Researcher: The starting design is a 77-residue minibinder against the UPF0235 protein BHW56_01470 from Alphaproteobacteria.

Target sequence: MFYDTVAEGYVLRIRVTPNASKCGVSGTFSDSIGAVFLKISLISVPEKGKANQELIKYLAKTLHENKGSFSLLSGETDRCKKIFLQTAHSPETEEKLRQMEKMS

Starting design: NLSGYSKEQRRLIILAYVDFKEALRMLSKLIKTDPEARKLYAEIRESLADLKAGKLTYDEIKKKYEKYKKEVEKIMQ

Predicted complex (target, then binder):
Amino acid sequence: MFYDTVAEGYVLRIRVTPNASKCGVSGTFSDSIGAVFLKISLISVPEKGKANQELIKYLAKTLHENKGSFSLLSGETDRCKKIFLQTAHSPETEEKLRQMEKMS
Amino acid sequence: NLSGYSKEQRRLIILAYVDFKEALRMLSKLIKTDPEARKLYAEIRESLADLKAGKLTYDEIKKKYEKYKKEVEKIMQ
Repeated sequence: MFYDTVAEGYVLRIRVTPNASKCGVSGTFSDSIGAVFLKISLISVPEKGKANQELIKYLAKTLHENKGSFSLLSGETDRCKKIFLQTAHSPETEEKLRQMEKMS
Repeated sequence: NLSGYSKEQRRLIILAYVDFKEALRMLSKLIKTDPEARKLYAEIRESLADLKAGKLTYDEIKKKYEKYKKEVEKIMQ
């Protein structure tokens, strides 16, 4: 599963593919230690945080959350990123997260 | 409860929580066959329990996070 529940929200494991023809979920990826990432294609080139801005915009729209609720925990310049979503826990948000794994 | 921490401290505490849980999940596959993995698993499990219980200072969390990150990488190669 690409997300973890934490005290003040959720942590998302995302692997980005920049320079794509369209923005969206493109599957899952497991790294060498077995951590599961949601793959997201982005149109932006990987420069000056443009990809990170596009990623947060996409997540905010897809999950119906404010962009300000998201922050980067790790992977500023790496394709594998951990994103913190600060929001109240809800079954609705968790269902949206689970359905994102099916979007490809 | 993260209310008494700076923004940078909260970031590291959240990372430690998630990364300790992830390390335990990965190491659990090795505990029956790898004595080093078994030892590290027990150590991280205790630290995660202490973290959840609010028993660790920020400095202790930071030291444990850096230590375990290196040790997990060494075992997983």

How does it sit?

Modeller: Its first helix lies across the target's strands. Binder I14 rests on target L73 and F84, L15 on S74, Y17 on V6, and V18 on V11. Binder R11 leans on target L73 and hydrogen-bonds to its backbone, while D19 and E22 form salt bridges with target K82. Binder M26 and, from the third helix, M76 meet the target loop at I33. All structures and effects on binding here are a prediction model's presumably reasonable guesses, not measurements.

Researcher: The first step changes E to K at position 46. What happens?

Modeller: Binder E46, in the second helix, has no lasting contact with the target. By the model, the variant is about as likely to bind, so the starting design remains the running best. The lysine finds no partner either, which probably makes the charge reversal irrelevant.

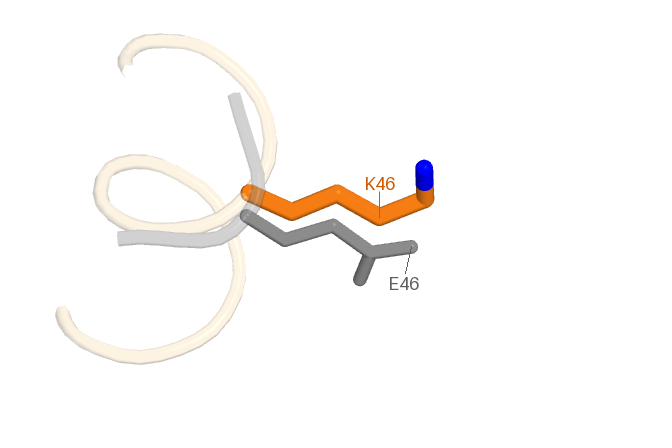
E to K at position 46, with no target residue near enough to draw; close-ups show old side chains in gray, new ones in orange and target residues in blue. The close-ups each come from a single predicted structure, whose polar contacts are dashed; the text counts only contacts that most of the models share.

Researcher: What about R to A at position 11, I to T at 14, K to M at 21 and M to I at 26?

Modeller: R11 and I14 cover target L73, with I14 also on F84. K21 grazes target D4 and T5, and M26 lies against I33 and G34. The model finds this variant far less likely to bind. A11 hardly reaches L73, T14 keeps its neighbours, M21 only brushes D4, and I26 keeps I33 alone. Thinner hydrophobic cover over L73 and F84 may be the cost, but no change is isolated.

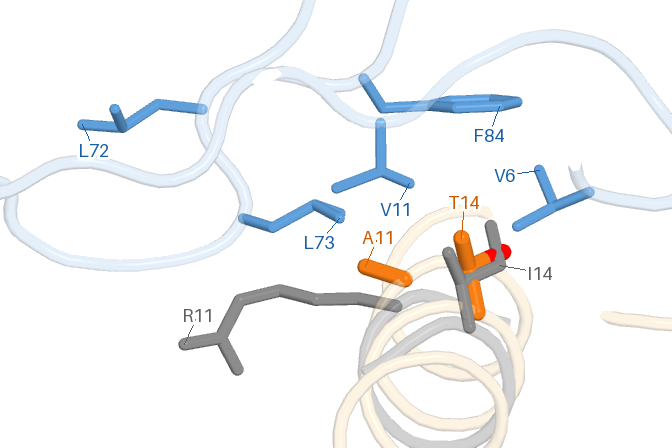
R to A at position 11 and I to T at 14, near target V11, L73 and F84.

Researcher: And D to N at position 19?

Modeller: D19 makes a salt bridge with target K82. The predicted chance of binding hardly moves, and the change is not kept. N19 hydrogen-bonds to K82 instead, while binder R11 loses its bond to the L73 backbone. Neither that bond nor the charge at 19 appears essential.

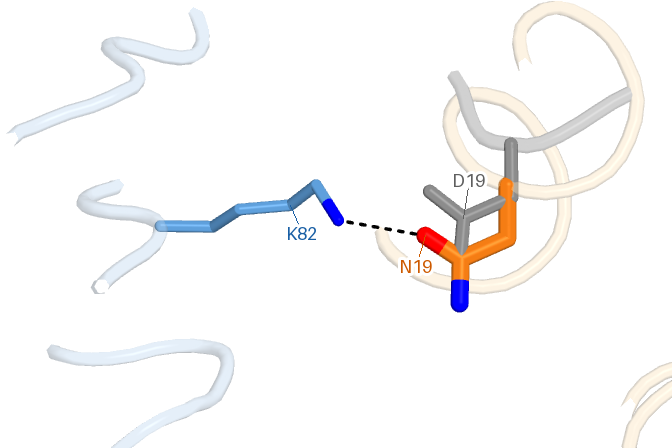
D to N at position 19, beside target K82.

Researcher: What does K to A at position 70 do?

Modeller: K70 sits in the binder's third helix with no steady hold on the target. Binding is about as likely as before, by the model, so the running best stands. Alanine makes no contact either, and presumably suits the helix well enough.

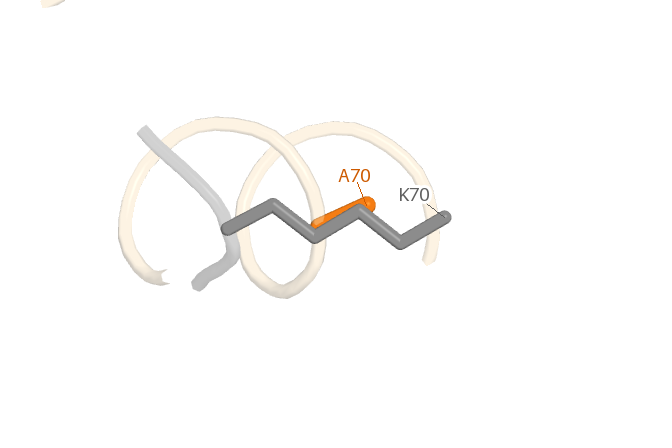
K to A at position 70, with no target residue in range.

Researcher: Next come L to I at position 2, V to T at 18, D to H at 19 and E to A at 22.

Modeller: L2, in a binder loop, skims target E8. V18 rests on target V11, and D19 and E22 pair with K82. This combination is much less likely to bind, by the model, which cannot place it reliably. Removing both acids while making position 18 more polar could explain that, though the effects cannot be separated.

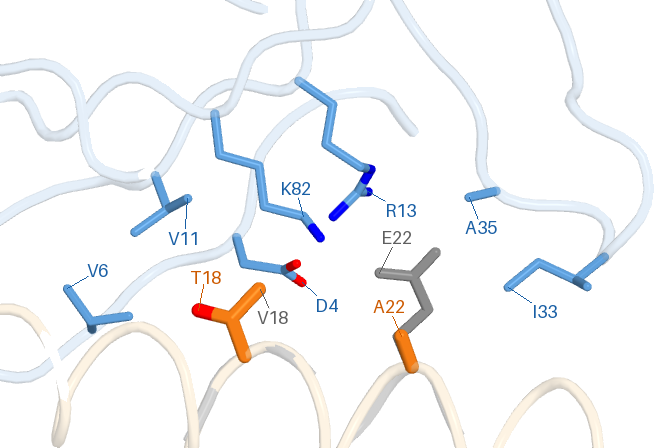
V to T at position 18 and E to A at 22, superimposed on the earlier complex near target V11, R13 and K82.

Researcher: How about V to Y at position 18 with E to Y at 22?

Modeller: These are the residues on target V11 and K82, respectively. The modelled likelihood of binding drops sharply, and no dependable arrangement emerges. A tyrosine may be too large for the valine's space, and the other cannot replace the glutamate's charge. Either could be responsible.

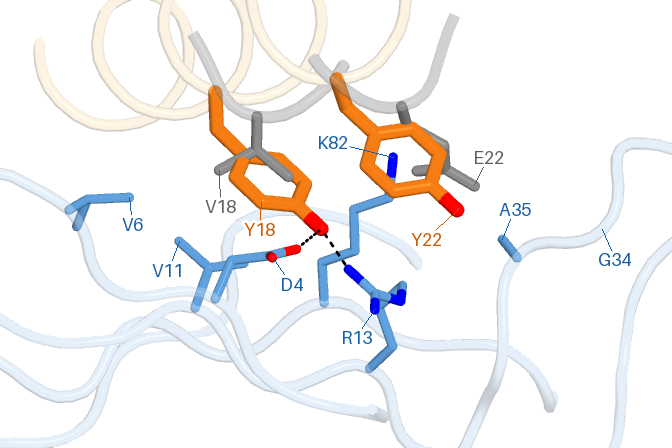
Tyrosines at positions 18 and 22, near target V11, R13 and K82.

Researcher: Suppose L goes to V at position 15 and D to G at 19.

Modeller: L15 lies against target S74, and D19 pairs with K82. By the model, that design is far less likely to bind, and its placement is uncertain. Valine has a shorter reach, and both new residues favor helices less than leucine does, so the contact helix may suffer.

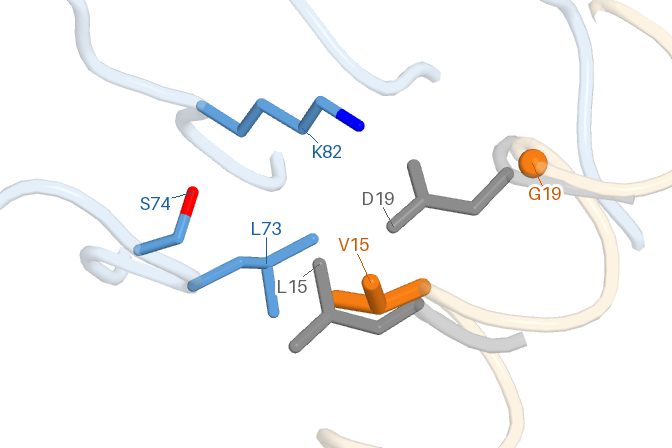
L to V at position 15 and D to G at 19, near target L73, S74 and K82.

Researcher: What follows from R to L at position 11 and Y to P at 17?

Modeller: R11 has its packing and backbone bond at target L73, and Y17 touches target V6. The model rates binding about equally likely, and neither change is kept. L11 settles against S71 and L73, while P17 loses steady contact. Leucine may stand in for arginine's hydrocarbon stem. The contacts do not explain why a proline is tolerated within the helix.

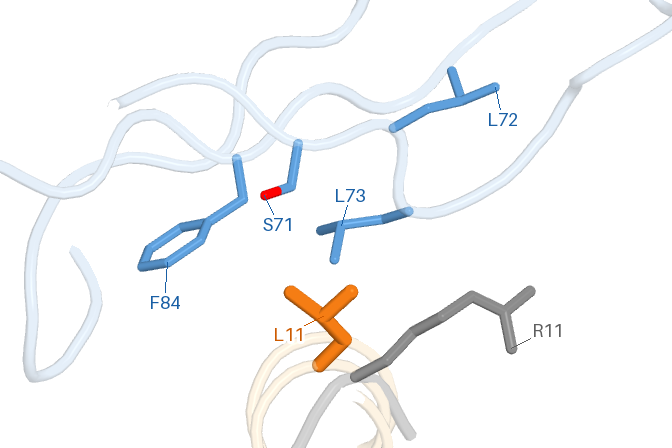
R to L at position 11, near target S71, L73 and F84.

Researcher: And V to K at position 18?

Modeller: V18 sits on target V11. With lysine, the binder is much less likely to bind, by the model, and has no trustworthy docked position. This change stands alone, so the position itself matters. A long, charged side chain probably fits poorly on a hydrophobic spot close to target R13.

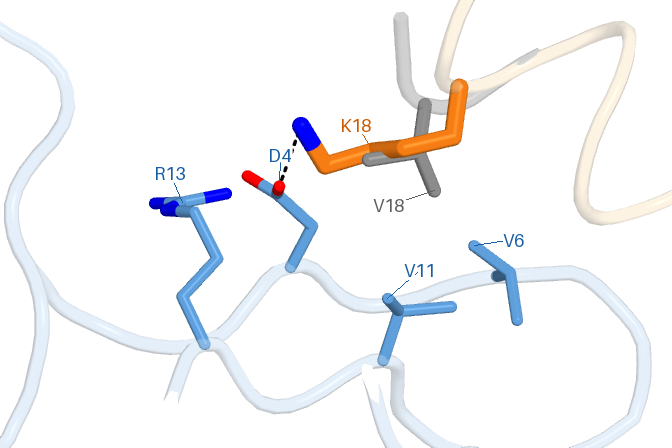
V to K at position 18, among target D4, V6, V11 and R13.

Researcher: What about L to T at position 15?

Modeller: L15 is the contact with target S74. The variant is plainly less likely to bind, by the model. T15 only grazes L73, and binder R11 loses its backbone hydrogen bond. That bond also vanished with N19 at little cost, so the lost leucine packing is the likelier cause.

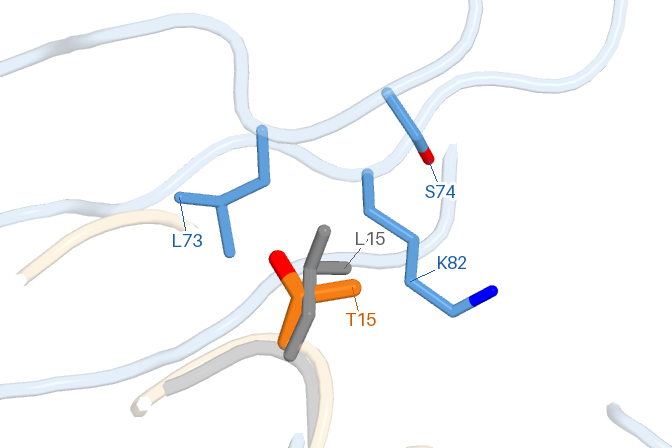
L to T at position 15, near target L73, S74 and K82.

Researcher: Now take D to N at position 19 with E to R at 22.

Modeller: Both acids bridge to target K82. The model makes binding far less likely and gives no reliable pose. N19 alone was tolerated, which points to R22, or to losing both acids together. Arginine would bring positive charge toward target K82 and R13.

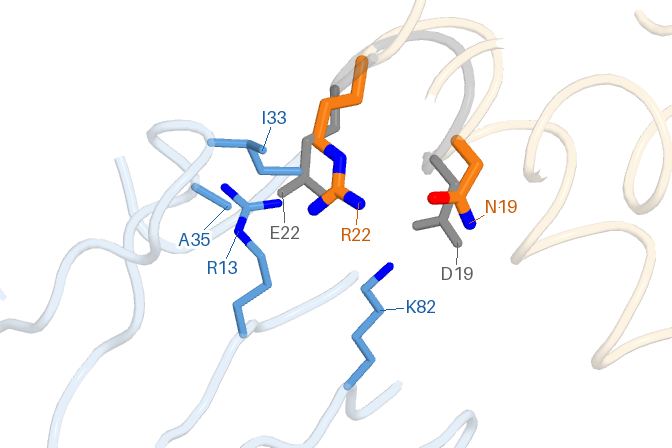
D to N at position 19 and E to R at 22, near target R13 and K82.

Researcher: How does D to K at position 59 fare?

Modeller: D59, in the third helix, has no regular target partner. The design is neither more nor less likely to bind to any clear degree, by the model, and the starting design is still the running best. K59 also stays clear of the target, so its charge probably matters little.

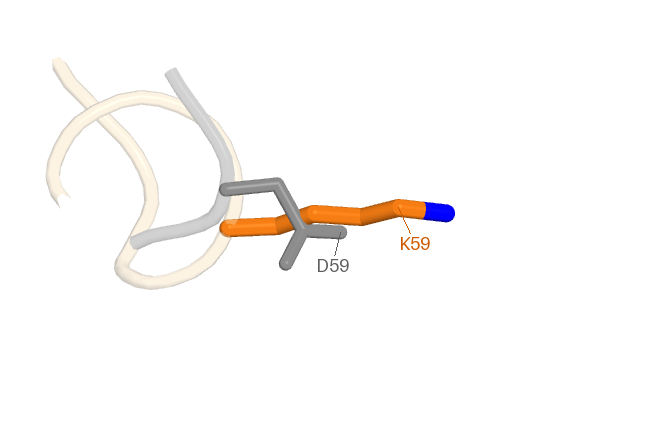
D to K at position 59, with no target residue close by.

Researcher: And R to N at position 25?

Modeller: R25 is on the first helix but makes no sustained target contact. This variant is more likely to bind, by the model, and becomes the running best. N25 makes none either, so direct contacts do not explain the gain. Removing a positive charge near target R13 might ease repulsion.

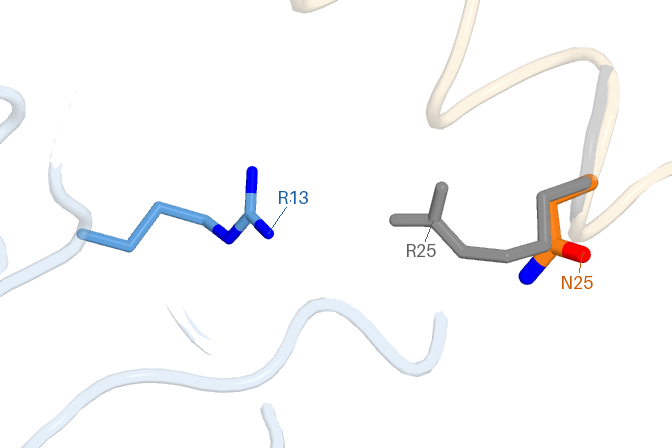
R to N at position 25, near target R13.

Researcher: With N25 in place, what of D to Y at position 19 and M to F at 26?

Modeller: D19 pairs with target K82, and M26 rests on target I33. Binding becomes more likely, by the model, and both changes join the running best. Y19 gives up the salt bridge and just brushes I33, while F26 packs against it. Binder L15 now also reaches target L73 and K82, and M76 reaches S32. Broader packing may outweigh the lost charge pair, but neither change can be credited alone.

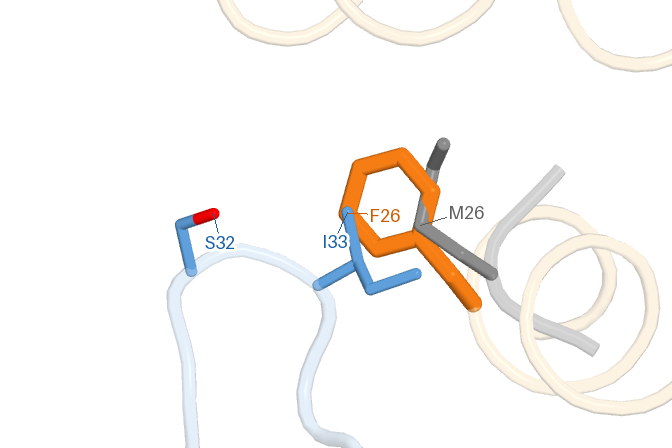
M to F at position 26, beside target S32 and I33.

Researcher: Then E to W at position 22 and F to W at 26?

Modeller: In the running best, E22 bridges to target R13 and K82 and touches A35, despite the nearby negative charge of D4. F26 lies on I33. The pair leaves the design far less likely to bind, by the model. The binder docks differently, with W22 on target L73, S74 and K82, and W26 out of steady contact. Losing the salt bridges may free the helix to shift, and the added bulk could contribute.

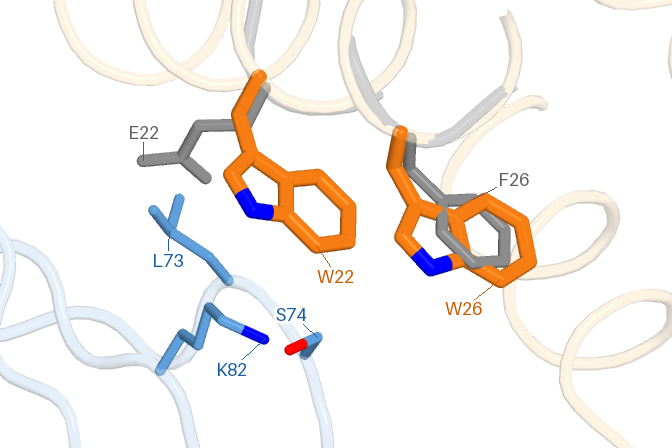
Tryptophans at positions 22 and 26, with the designs superimposed near target L73, S74 and K82.

Researcher: What about E to F at position 22 and A to G at 23?

Modeller: E22 holds target R13 and K82, and A23 lightly touches target I33. The predicted likelihood of binding falls a long way. The binder again shifts, putting F22 on target L73 and S74 and leaving G23 without a partner. An aromatic ring seems a poor substitute for the acid, though glycine may also loosen the helix.

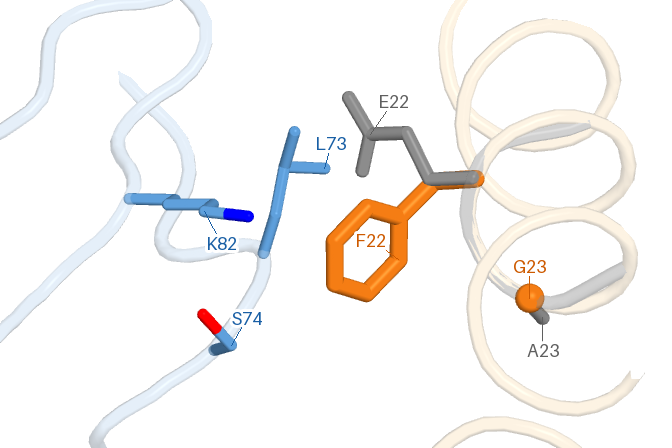
E to F at position 22 and A to G at 23, with the designs superimposed near target L73, S74 and K82.

Researcher: Consider L to G at position 15, Y to W at 19, K to E at 21 and F to M at 26.

Modeller: L15 spans target L73, S74 and K82, and Y19 and F26 meet I33. K21 now has a salt bridge with target D4. By the model, this set is much less likely to bind, with no convincing placement. Glycine removes the leucine's packing, and E21 would face a like charge at D4. Both are plausible causes, neither isolated.

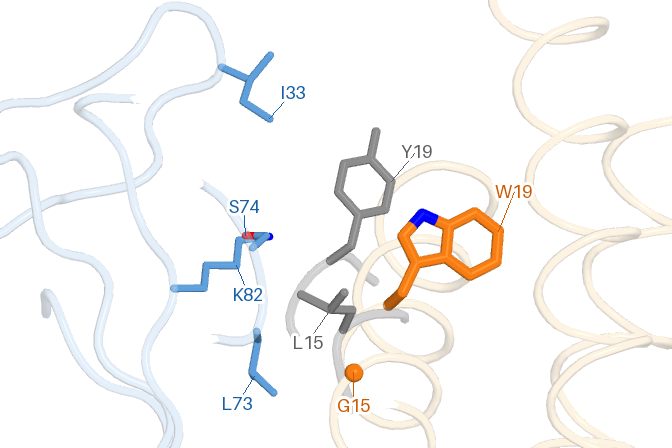
L to G at position 15 and Y to W at 19, near target I33, L73, S74 and K82.

Researcher: And K to R at position 21, I to V at 31, E to A at 71 and M to A at 76?

Modeller: K21 pairs with target D4, and M76 lies on target S32 and I33. I31, in a loop, and E71, in the third helix, have no steady target contact. The result is more likely to bind, by the model, so all four enter the running best. R21 only grazes D4 and T5, A76 just skims S32 and I33, and V31 and A71 remain unpartnered. Binder L15 also loses its contact with K82. These lighter contacts do not explain the gain.

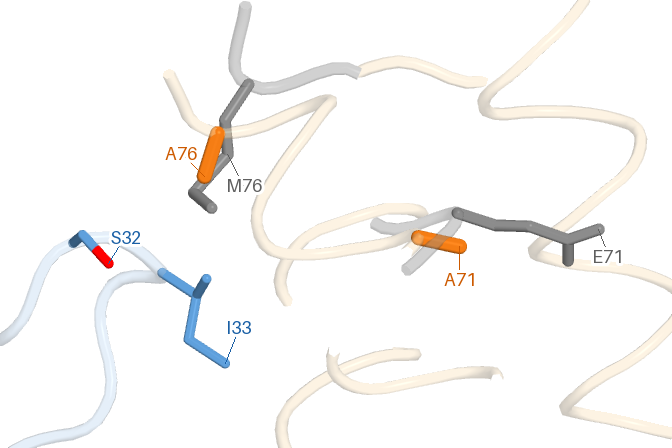
E to A at position 71 and M to A at 76, with target S32 and I33.

Researcher: Which design is best overall?

Modeller: That last one, which carries Y19, R21, N25, F26, V31, A71 and A76. By the model, it is far more likely to bind than the starting design, and its interface is confidently predicted.

Final design: NLSGYSKEQRRLIILAYVYFREALNFLSKLVKTDPEARKLYAEIRESLADLKAGKLTYDEIKKKYEKYKKAVEKIAQ

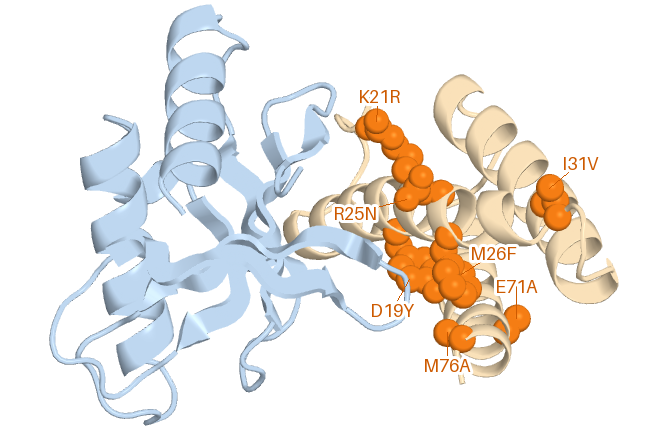
The final complex, with the target in pale blue, the binder in pale orange and side chains that differ from the start as orange spheres.

Researcher: What does this target want from a binder?

Modeller: The predictions favor a helix laying hydrophobic side chains across its strands: I14 on target L73 and F84, a full-length leucine at 15 on L73 and S74, and a compact valine at 18 on V11 and D4. Position 11 seems to need enough length to cover L73, whether arginine or leucine. Binder Y17 touches target V6 but appears dispensable.

They also favor glutamate at 22, between target R13 and K82. Every variant lacking it fared far worse in the model, although each carried other changes. The acid at 19 can go, and tyrosine there works alongside phenylalanine at 26, which covers target I33. Asparagine is preferred to arginine at 25.

The predictions argue against short side chains at 15, lysine at 18, and probably bulk at 18 or aromatic or positive residues at 22. Charge changes away from the interface, at 46, 59 and 70, make little predicted difference.